# A nanobody against a Sulfolobaceae DUF3211 protein

The surface that this nanobody covered on its target, a DUF3211 domain-containing protein from Sulfolobaceae, consisted mainly of a helical stretch and neighbouring loops. Three phenylalanines and a valine made one part of it hydrophobic, while arginine and lysine gave another part a positive charge.

Target sequence: MEITFSTQHNIQALAKILSDPIFTLYKILGAETVSVNGNEFDALISLGVTSLILHGTVYVGNNKVSYKFYSVGTQKGEGGVLEFDLFKEGEIRLIVEFEGRFASFIKFSLRRKIEKNIKRFDEEVRLERIKRKI

Starting nanobody sequence: EVQLVESGGGVVQPGGSLRLSCAASGFTFSDSVLYWYRQAAGIERELIASILSDGTTDYVDSVKGRFTISRDNSENTMYLQMNSLRAEDTGLYYCAAFEPDDDGDGKNYWGQGTLVTVSS

Folding the sequences together gives this model.
């Protein structure tokens, strides 16, 4: 699935902030807990009646930030991608893919969380830039 | 007040069929995601089937091909058709709903459960 939204922040600031799993998973996906080790992360995301436990890796490319992950626990090899395309200034194209059991519900729930959280995206990035002095 | 009322549980022989119903009131049924859970004695509740507001369905592997979830938005009723029943299908069956709100969250509702016993 794809969600496109506007931003007033420059691509350099966005790439730095979005590549941090602490910011992205907490502020965009609404994670309950996030831990980071190098470019790897673990996250817990509540989706109403169920939860996702994710393990993954962050990749930074030219005007692109990609989160590749799989589900941990009773879910057998299920996973997905969260990708930020920053090619066009003033715009973010967010791609979300998930494969596995109940994938339709998981994507539905993630879309709803993302659509809620991007309403405050520019403000959350502004606060983060102040904190990081960027 | 929100209500989810299951019916159609009972005793059936292995290989038999049952149809469960979940009558809903007090929330926007047509916008809601609907679920069936089951709980065997001494085990945590298991999500077994879901149906989105657009009719998209998902199932756990243990019930795929045997169980069919459906919804009738005009009657505010969800169904679970259970065929080729096995002893391990014995348990308390709950309907549940997730009613989305305008803020990307929502409310969860639970029924009281209906008992299904599969025994020879």
């Amino acid at each position: 699935m794809e969600i496109t939204f506007s931003t007033q922040h420059n691509i350099q600031a966005l790439a730095k902030i979005l590549s941090d799993p602490i910011f992205t998973l907490y502020k965009i996906l609404g994670a309950e807990t996030v831990s980071v080790n190098g470019n790897e992360f673990d996250a817990l995301i509540s989706l109403g009646v169920t939860s996702l436990i994710l393990h993954g890796t962050v990749y930074v490319g030219n005007n692109k930030v990609s989160y590749k992950f799989y589900s941990v626990g009773t879910q057998k090899g299920e996973g997905g991608v969260l990708e930020f395309d920053l090619f066009k200034e003033g715009e973010i194209r967010l791609i979300v893919e998930f494969e596995g059991r109940f994938a339709s519900f998981i994507k539905f729930s993630l879309r709803r969380k993302i659509e809620k959280n991007i309403k405050r995206f520019d403000e959350e990035v502004r606060l983060e830039r102040i904190k990081r002095k960027i | 007040e929100v209500q989810l009322v299951e019916s159609g549980g009972g005793v059936v022989q292995p290989g038999g069929s049952l149809r469960l119903s979940c009558a809903a009131s007090g929330f926007t049924f047509s916008d809601s995601v609907l679920y069936w859970y089951r709980q065997a004695a001494g085990i945590e509740r298991e999500l077994i089937a879901s149906i989105l507001s657009d009719g998209t369905t998902d199932y756990v592997d243990s019930v795929k091909g045997r169980f069919t979830i459906s919804r009738d938005n005009s009657e505010n009723t969800m169904y679970l058709q259970m065929n080729s029943l096995r002893a391990e299908d014995t348990g308390l069956y709950y309907c549940a709903a997730f009613e989305p709100d305008d803020d990307g969250d929502g409310k969860n509702y639970w029924g009281q459960g209906t008992l299904v016993t599969v025994s020879s």

All structures were predicted by computer, and all outcomes were calculated from their interfaces rather than measured. Residues are numbered sequentially along each chain, not by an antibody scheme. Each step made a change to the parent sequence, meaning the best design up to that point.

## Y35->W

Y35->W, in CDR1, improved predicted affinity for the target and was carried forward. Tyrosine had rested against target V49 and F105; tryptophan kept both and also reached target F102. The larger ring probably covered the hydrophobic patch more fully, outweighing the loss of binder Y37's packing against target V49 and of binder D58's hydrogen bond to the target S104 backbone.

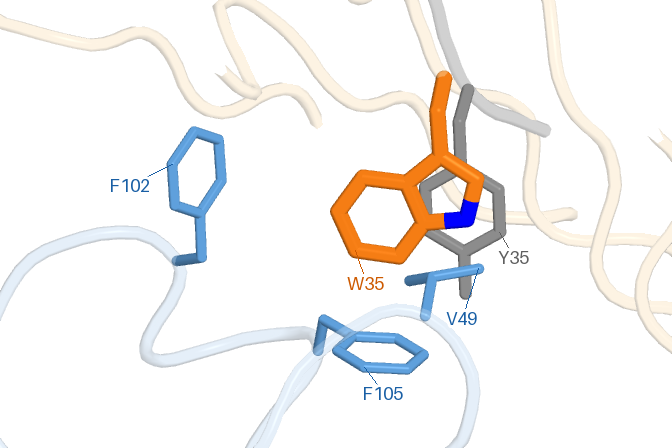
Y35->W, with the old side chain in gray, the new one in orange, and target V49, F102 and F105 in blue. In every panel, a dashed line is a polar contact in that particular model; only those that persist from model to model count as bonds in the text.

## L52->S

The L52->S variant was predicted to lose much of its affinity and was dropped. This CDR2 leucine had lain against target S104 and F105. With serine, the binder could not be placed reliably, so its contacts were unknown. A small polar side chain was presumably a poor substitute for leucine beside an aromatic ring.

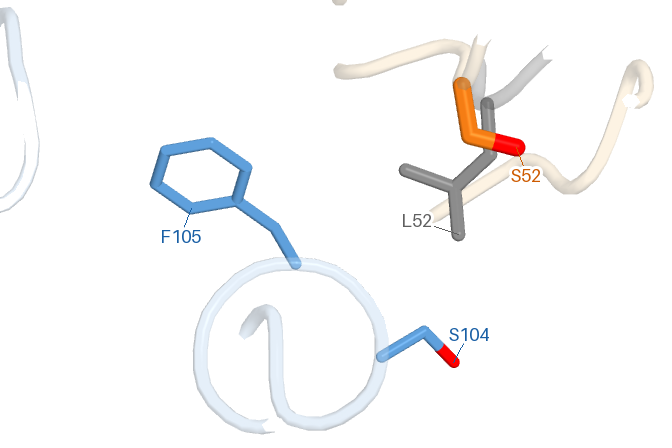
L52->S, shown with target S104 and F105.

## S50->N

The S50->N variant was a better predicted binder than the parent sequence and replaced it. Both serine and asparagine at this CDR2 position touched target F102. The larger amide may have fitted more snugly against the ring, but the unchanged contacts did not explain the gain.

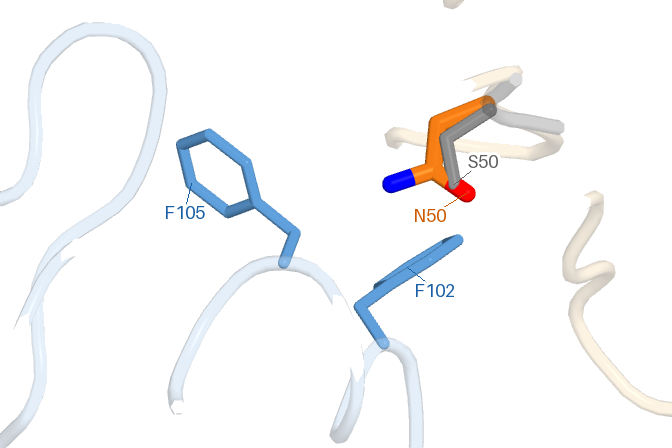
S50->N, shown with target F102 and F105.

## D101->E

D101->E, in CDR3, lowered the computed affinity, so aspartate stayed. It had engaged target R112 through both a backbone hydrogen bond and a salt bridge, whereas glutamate kept only the hydrogen bond. The charge was the same, suggesting that the extra methylene moved the carboxylate out of position.

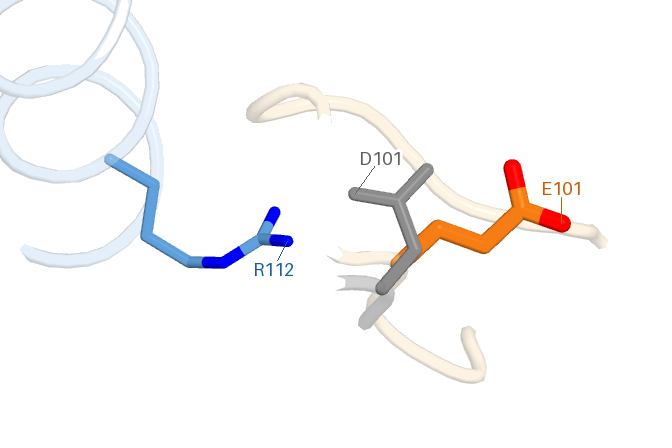
D101->E, shown with target R112.

## W35->Y in the presence of N50

The W35->Y variant was predicted to bind far worse, and tryptophan was retained. Restoring tyrosine removed this position's contact with target F102, and binder D58 lost a hydrogen bond to that residue's backbone. Binder Y37, L52 and N108 gained contacts with target V49, F108 and G48, respectively, but these apparently could not make up the loss.

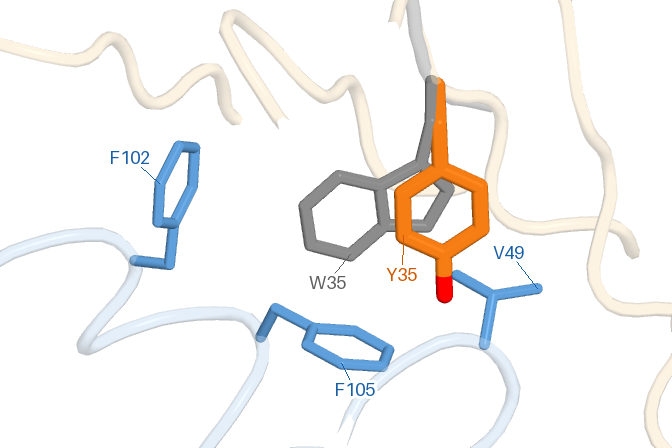
W35->Y, shown with target V49, F102 and F105.

## P100->E

The binder with P100->E was a much weaker predicted hit than the parent sequence and was set aside. This CDR3 proline had only grazed target F108 and R112. Glutamate packed against that arginine and formed a salt bridge with it, but binder D101 lost its own bridge to the same residue, and binder D105 lost its backbone hydrogen bond there. The new acid may have competed for the arginine, or the loop may have needed proline's rigidity.

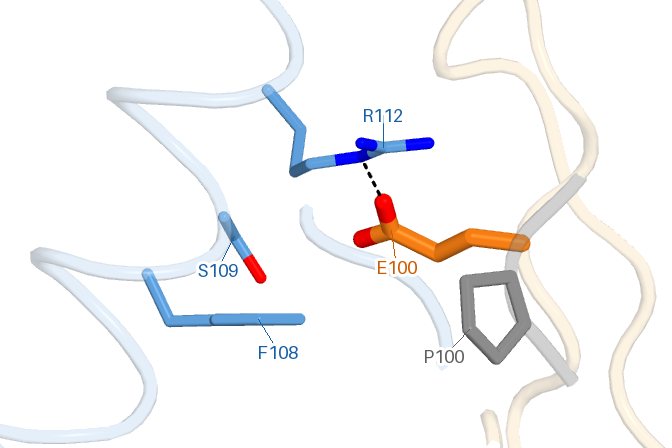
P100->E, shown with target F108, S109 and R112.

## D58->E

D58->E, in CDR2, improved modelled affinity and joined W35 and N50 in the parent sequence. Aspartate had touched target F102 and hydrogen-bonded to its backbone. Glutamate lay against target F102 and S104, and formed hydrogen bonds to the backbone of target A103, S104 and F105 and to the S104 side chain.

Target A103 to F105 began a helical stretch, where backbone NH groups typically lack partners and welcome a negative charge. The extra methylene probably let the carboxylate reach and cap them.

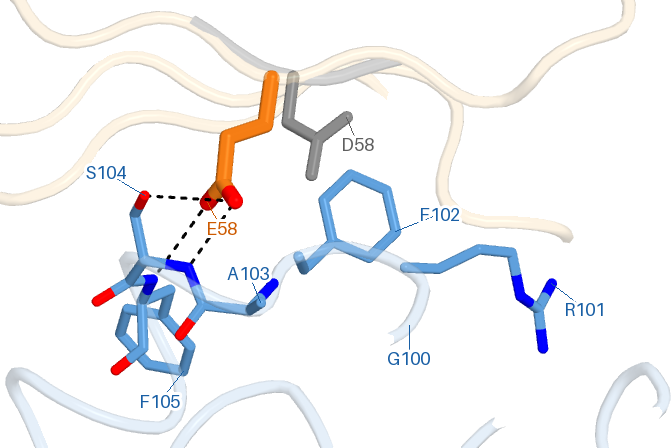
D58->E, shown with target G100, R101, F102, A103, S104 and F105.

## W35->Y in the presence of N50 and E58

The W35->Y variant was again predicted to lose a great deal of affinity and was discarded. Tyrosine held target V49 and F105 but not F102, while binder N108 gained a hydrogen bond to the target G48 backbone. The hydrogen bonds of binder E58 apparently had not made tryptophan's broader coverage dispensable.

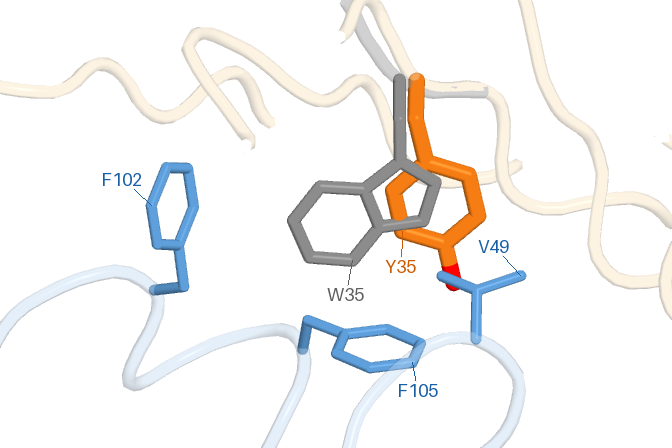
W35->Y beside target V49, F102 and F105.

## E58->W

The E58->W variant was a far worse predicted binder than the parent sequence, which kept glutamate. No trustworthy arrangement of the complex emerged. Tryptophan could not accept hydrogen bonds as glutamate had around target A103, S104 and F105, and its bulk may also have crowded the start of the helix.

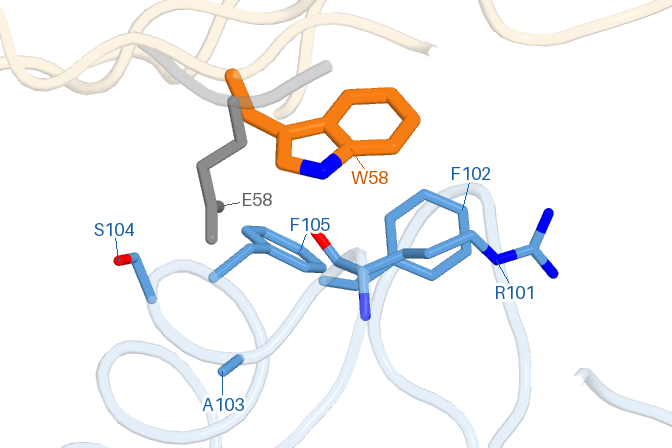
E58->W, shown with target R101, F102, A103, S104 and F105.

## N50->D

N50->D lowered predicted affinity and was not kept. Both side chains touched target F102, and binder D103 gained a contact with target K116, so the contacts alone did not account for the decline. Since the two residues are nearly the same size, the likely cost was placing a charge against a hydrophobic ring, which neither serine nor asparagine had done.

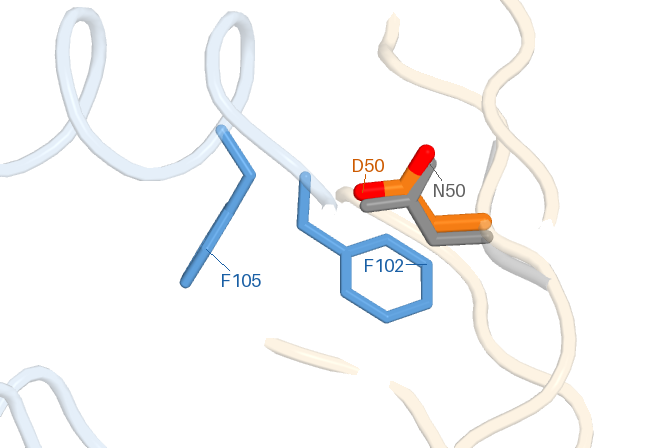
N50->D, shown with target F102 and F105.

## D103->S

The D103->S variant was predicted to bind about equally well, and the parent sequence stood. Either residue at this CDR3 position merely brushed target K116, consistent with a peripheral role. Binder D101 lost its salt bridge to target R112 without evident cost, so the loss of that bridge may not have been the whole explanation for D101->E.

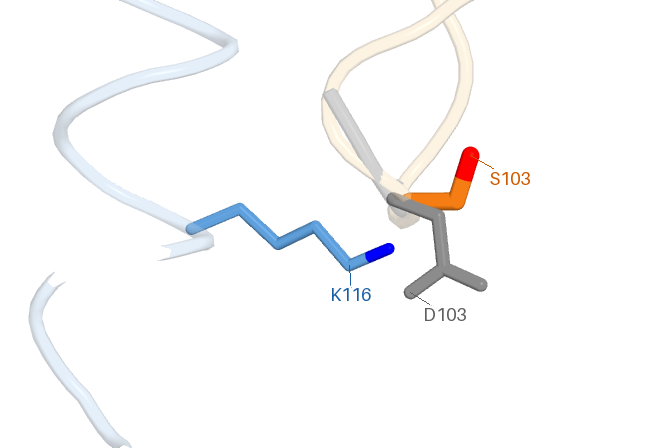
D103->S, shown with target K116.

## V33->W

With V33->W, the binder was computed to be much weaker than the parent sequence, and valine remained. This CDR1 valine had sat against target F105 and F108; tryptophan touched both and extended to target S109 and R112. The added contacts did not explain the loss. Possibly the large ring strained a space that valine already filled.

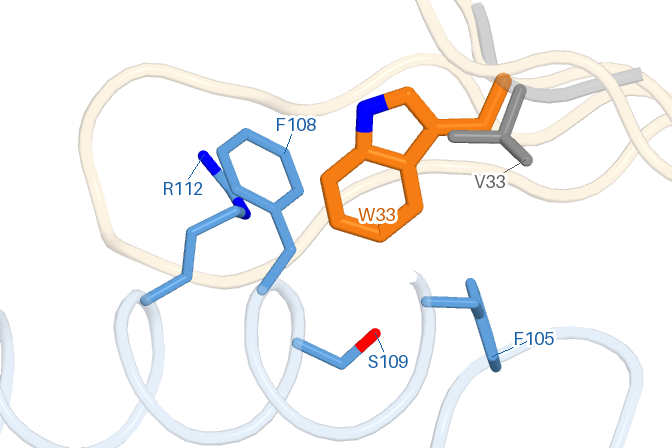
V33->W, shown with target F105, F108, S109 and R112.

## A97->R

A97->R greatly weakened predicted affinity and was rejected. Alanine, at the base of CDR3, had made glancing contact with target V49, while arginine found no stable partner on the target.

Elsewhere, binder D105 lost its hydrogen bond to target R112 and its salt bridge with target K113, and came near the like charge of target E32. Binder N108 lost contact with target G48, although binder F98 gained one with target V49. These scattered effects suggested that accommodating arginine had displaced the loop.

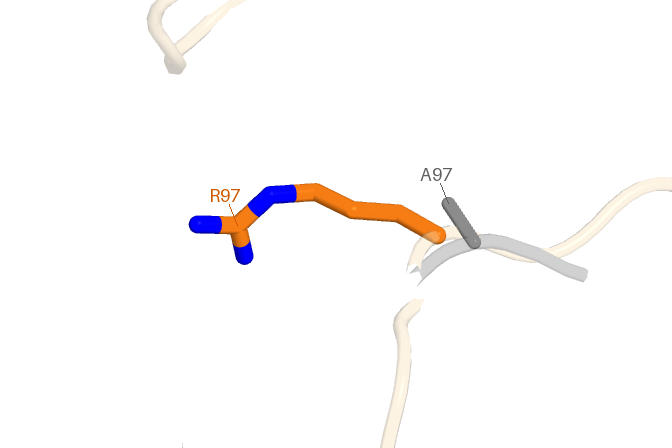
A97->R, with no target residue near enough to be drawn.

## G104->W

The G104->W variant was expected to lose affinity and was not carried forward. The CDR3 glycine had lightly touched target R112, K113 and K116. Tryptophan packed against target F108, S109 and R112 and hydrogen-bonded to S109, and binder D103 and N108 also gained contacts. However, binder D101 lost both of its links to target R112, and binder V33 lost contact with target F108. The ring seemed to have gained its place at the expense of more useful interactions.

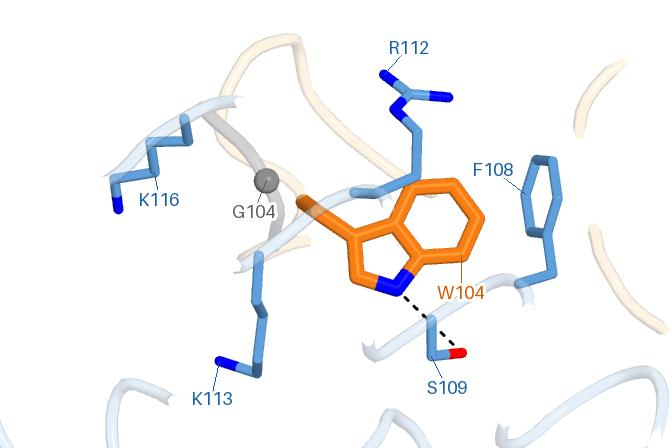
G104->W, shown with target F108, S109, R112, K113 and K116.

## D105->E

The D105->E variant was about as good a predicted binder as the parent sequence, which was left unchanged. Either acid at this CDR3 position made a backbone hydrogen bond to target R112 and a salt bridge with target K113. The flexible lysine could probably accommodate both lengths.

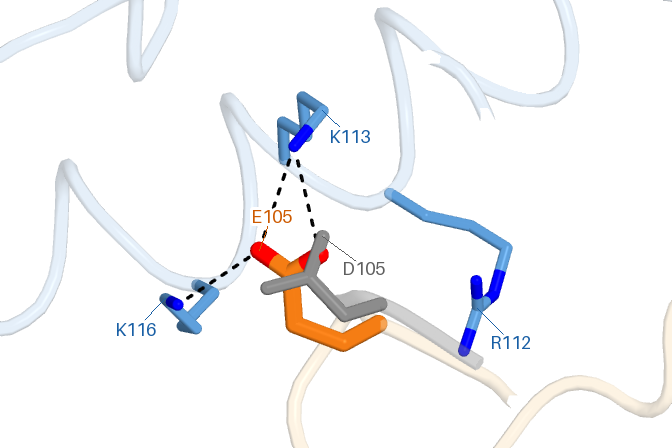
D105->E, shown with target R112, K113 and K116.

## The resulting design

The best design overall carried Y35->W + S50->N + D58->E. It was predicted to bind far better than the starting nanobody, and its interface was modelled with confidence.

Final nanobody sequence: EVQLVESGGGVVQPGGSLRLSCAASGFTFSDSVLWWYRQAAGIERELIANILSDGTTEYVDSVKGRFTISRDNSENTMYLQMNSLRAEDTGLYYCAAFEPDDDGDGKNYWGQGTLVTVSS

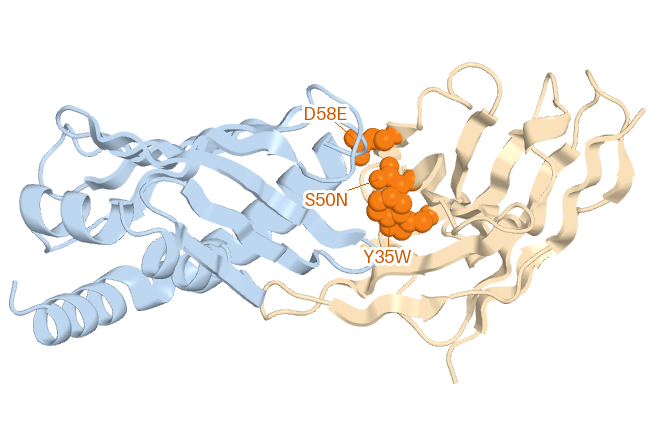
The whole complex, with the target in pale blue, the binder in pale orange, and the side chains from Y35->W + S50->N + D58->E as orange spheres.

## What this target wanted from a binder

The predictions favored close hydrophobic coverage of target V49, F102, F105 and F108. On the binder, that meant tryptophan at 35, leucine at 52, compact valine at 33 and neutral asparagine at 50. They also favored glutamate at binder position 58, long enough to reach the backbone at the start of the target helix.

Along the basic stretch, the predictions favored a CDR3 that retained A97, P100 and G104, with binder D101 facing target R112 and either acid at 105 facing target K113. Binder position 103 tolerated serine.

The changes to avoid in the binder were smaller replacements like tyrosine at 35 and serine at 52, an acid at 50 or 100, a longer acid at 101, and bulky residues at 33, 58, 97 or 104. Extra contacts alone did not ensure better predicted binding, particularly when they displaced the existing interactions with target R112.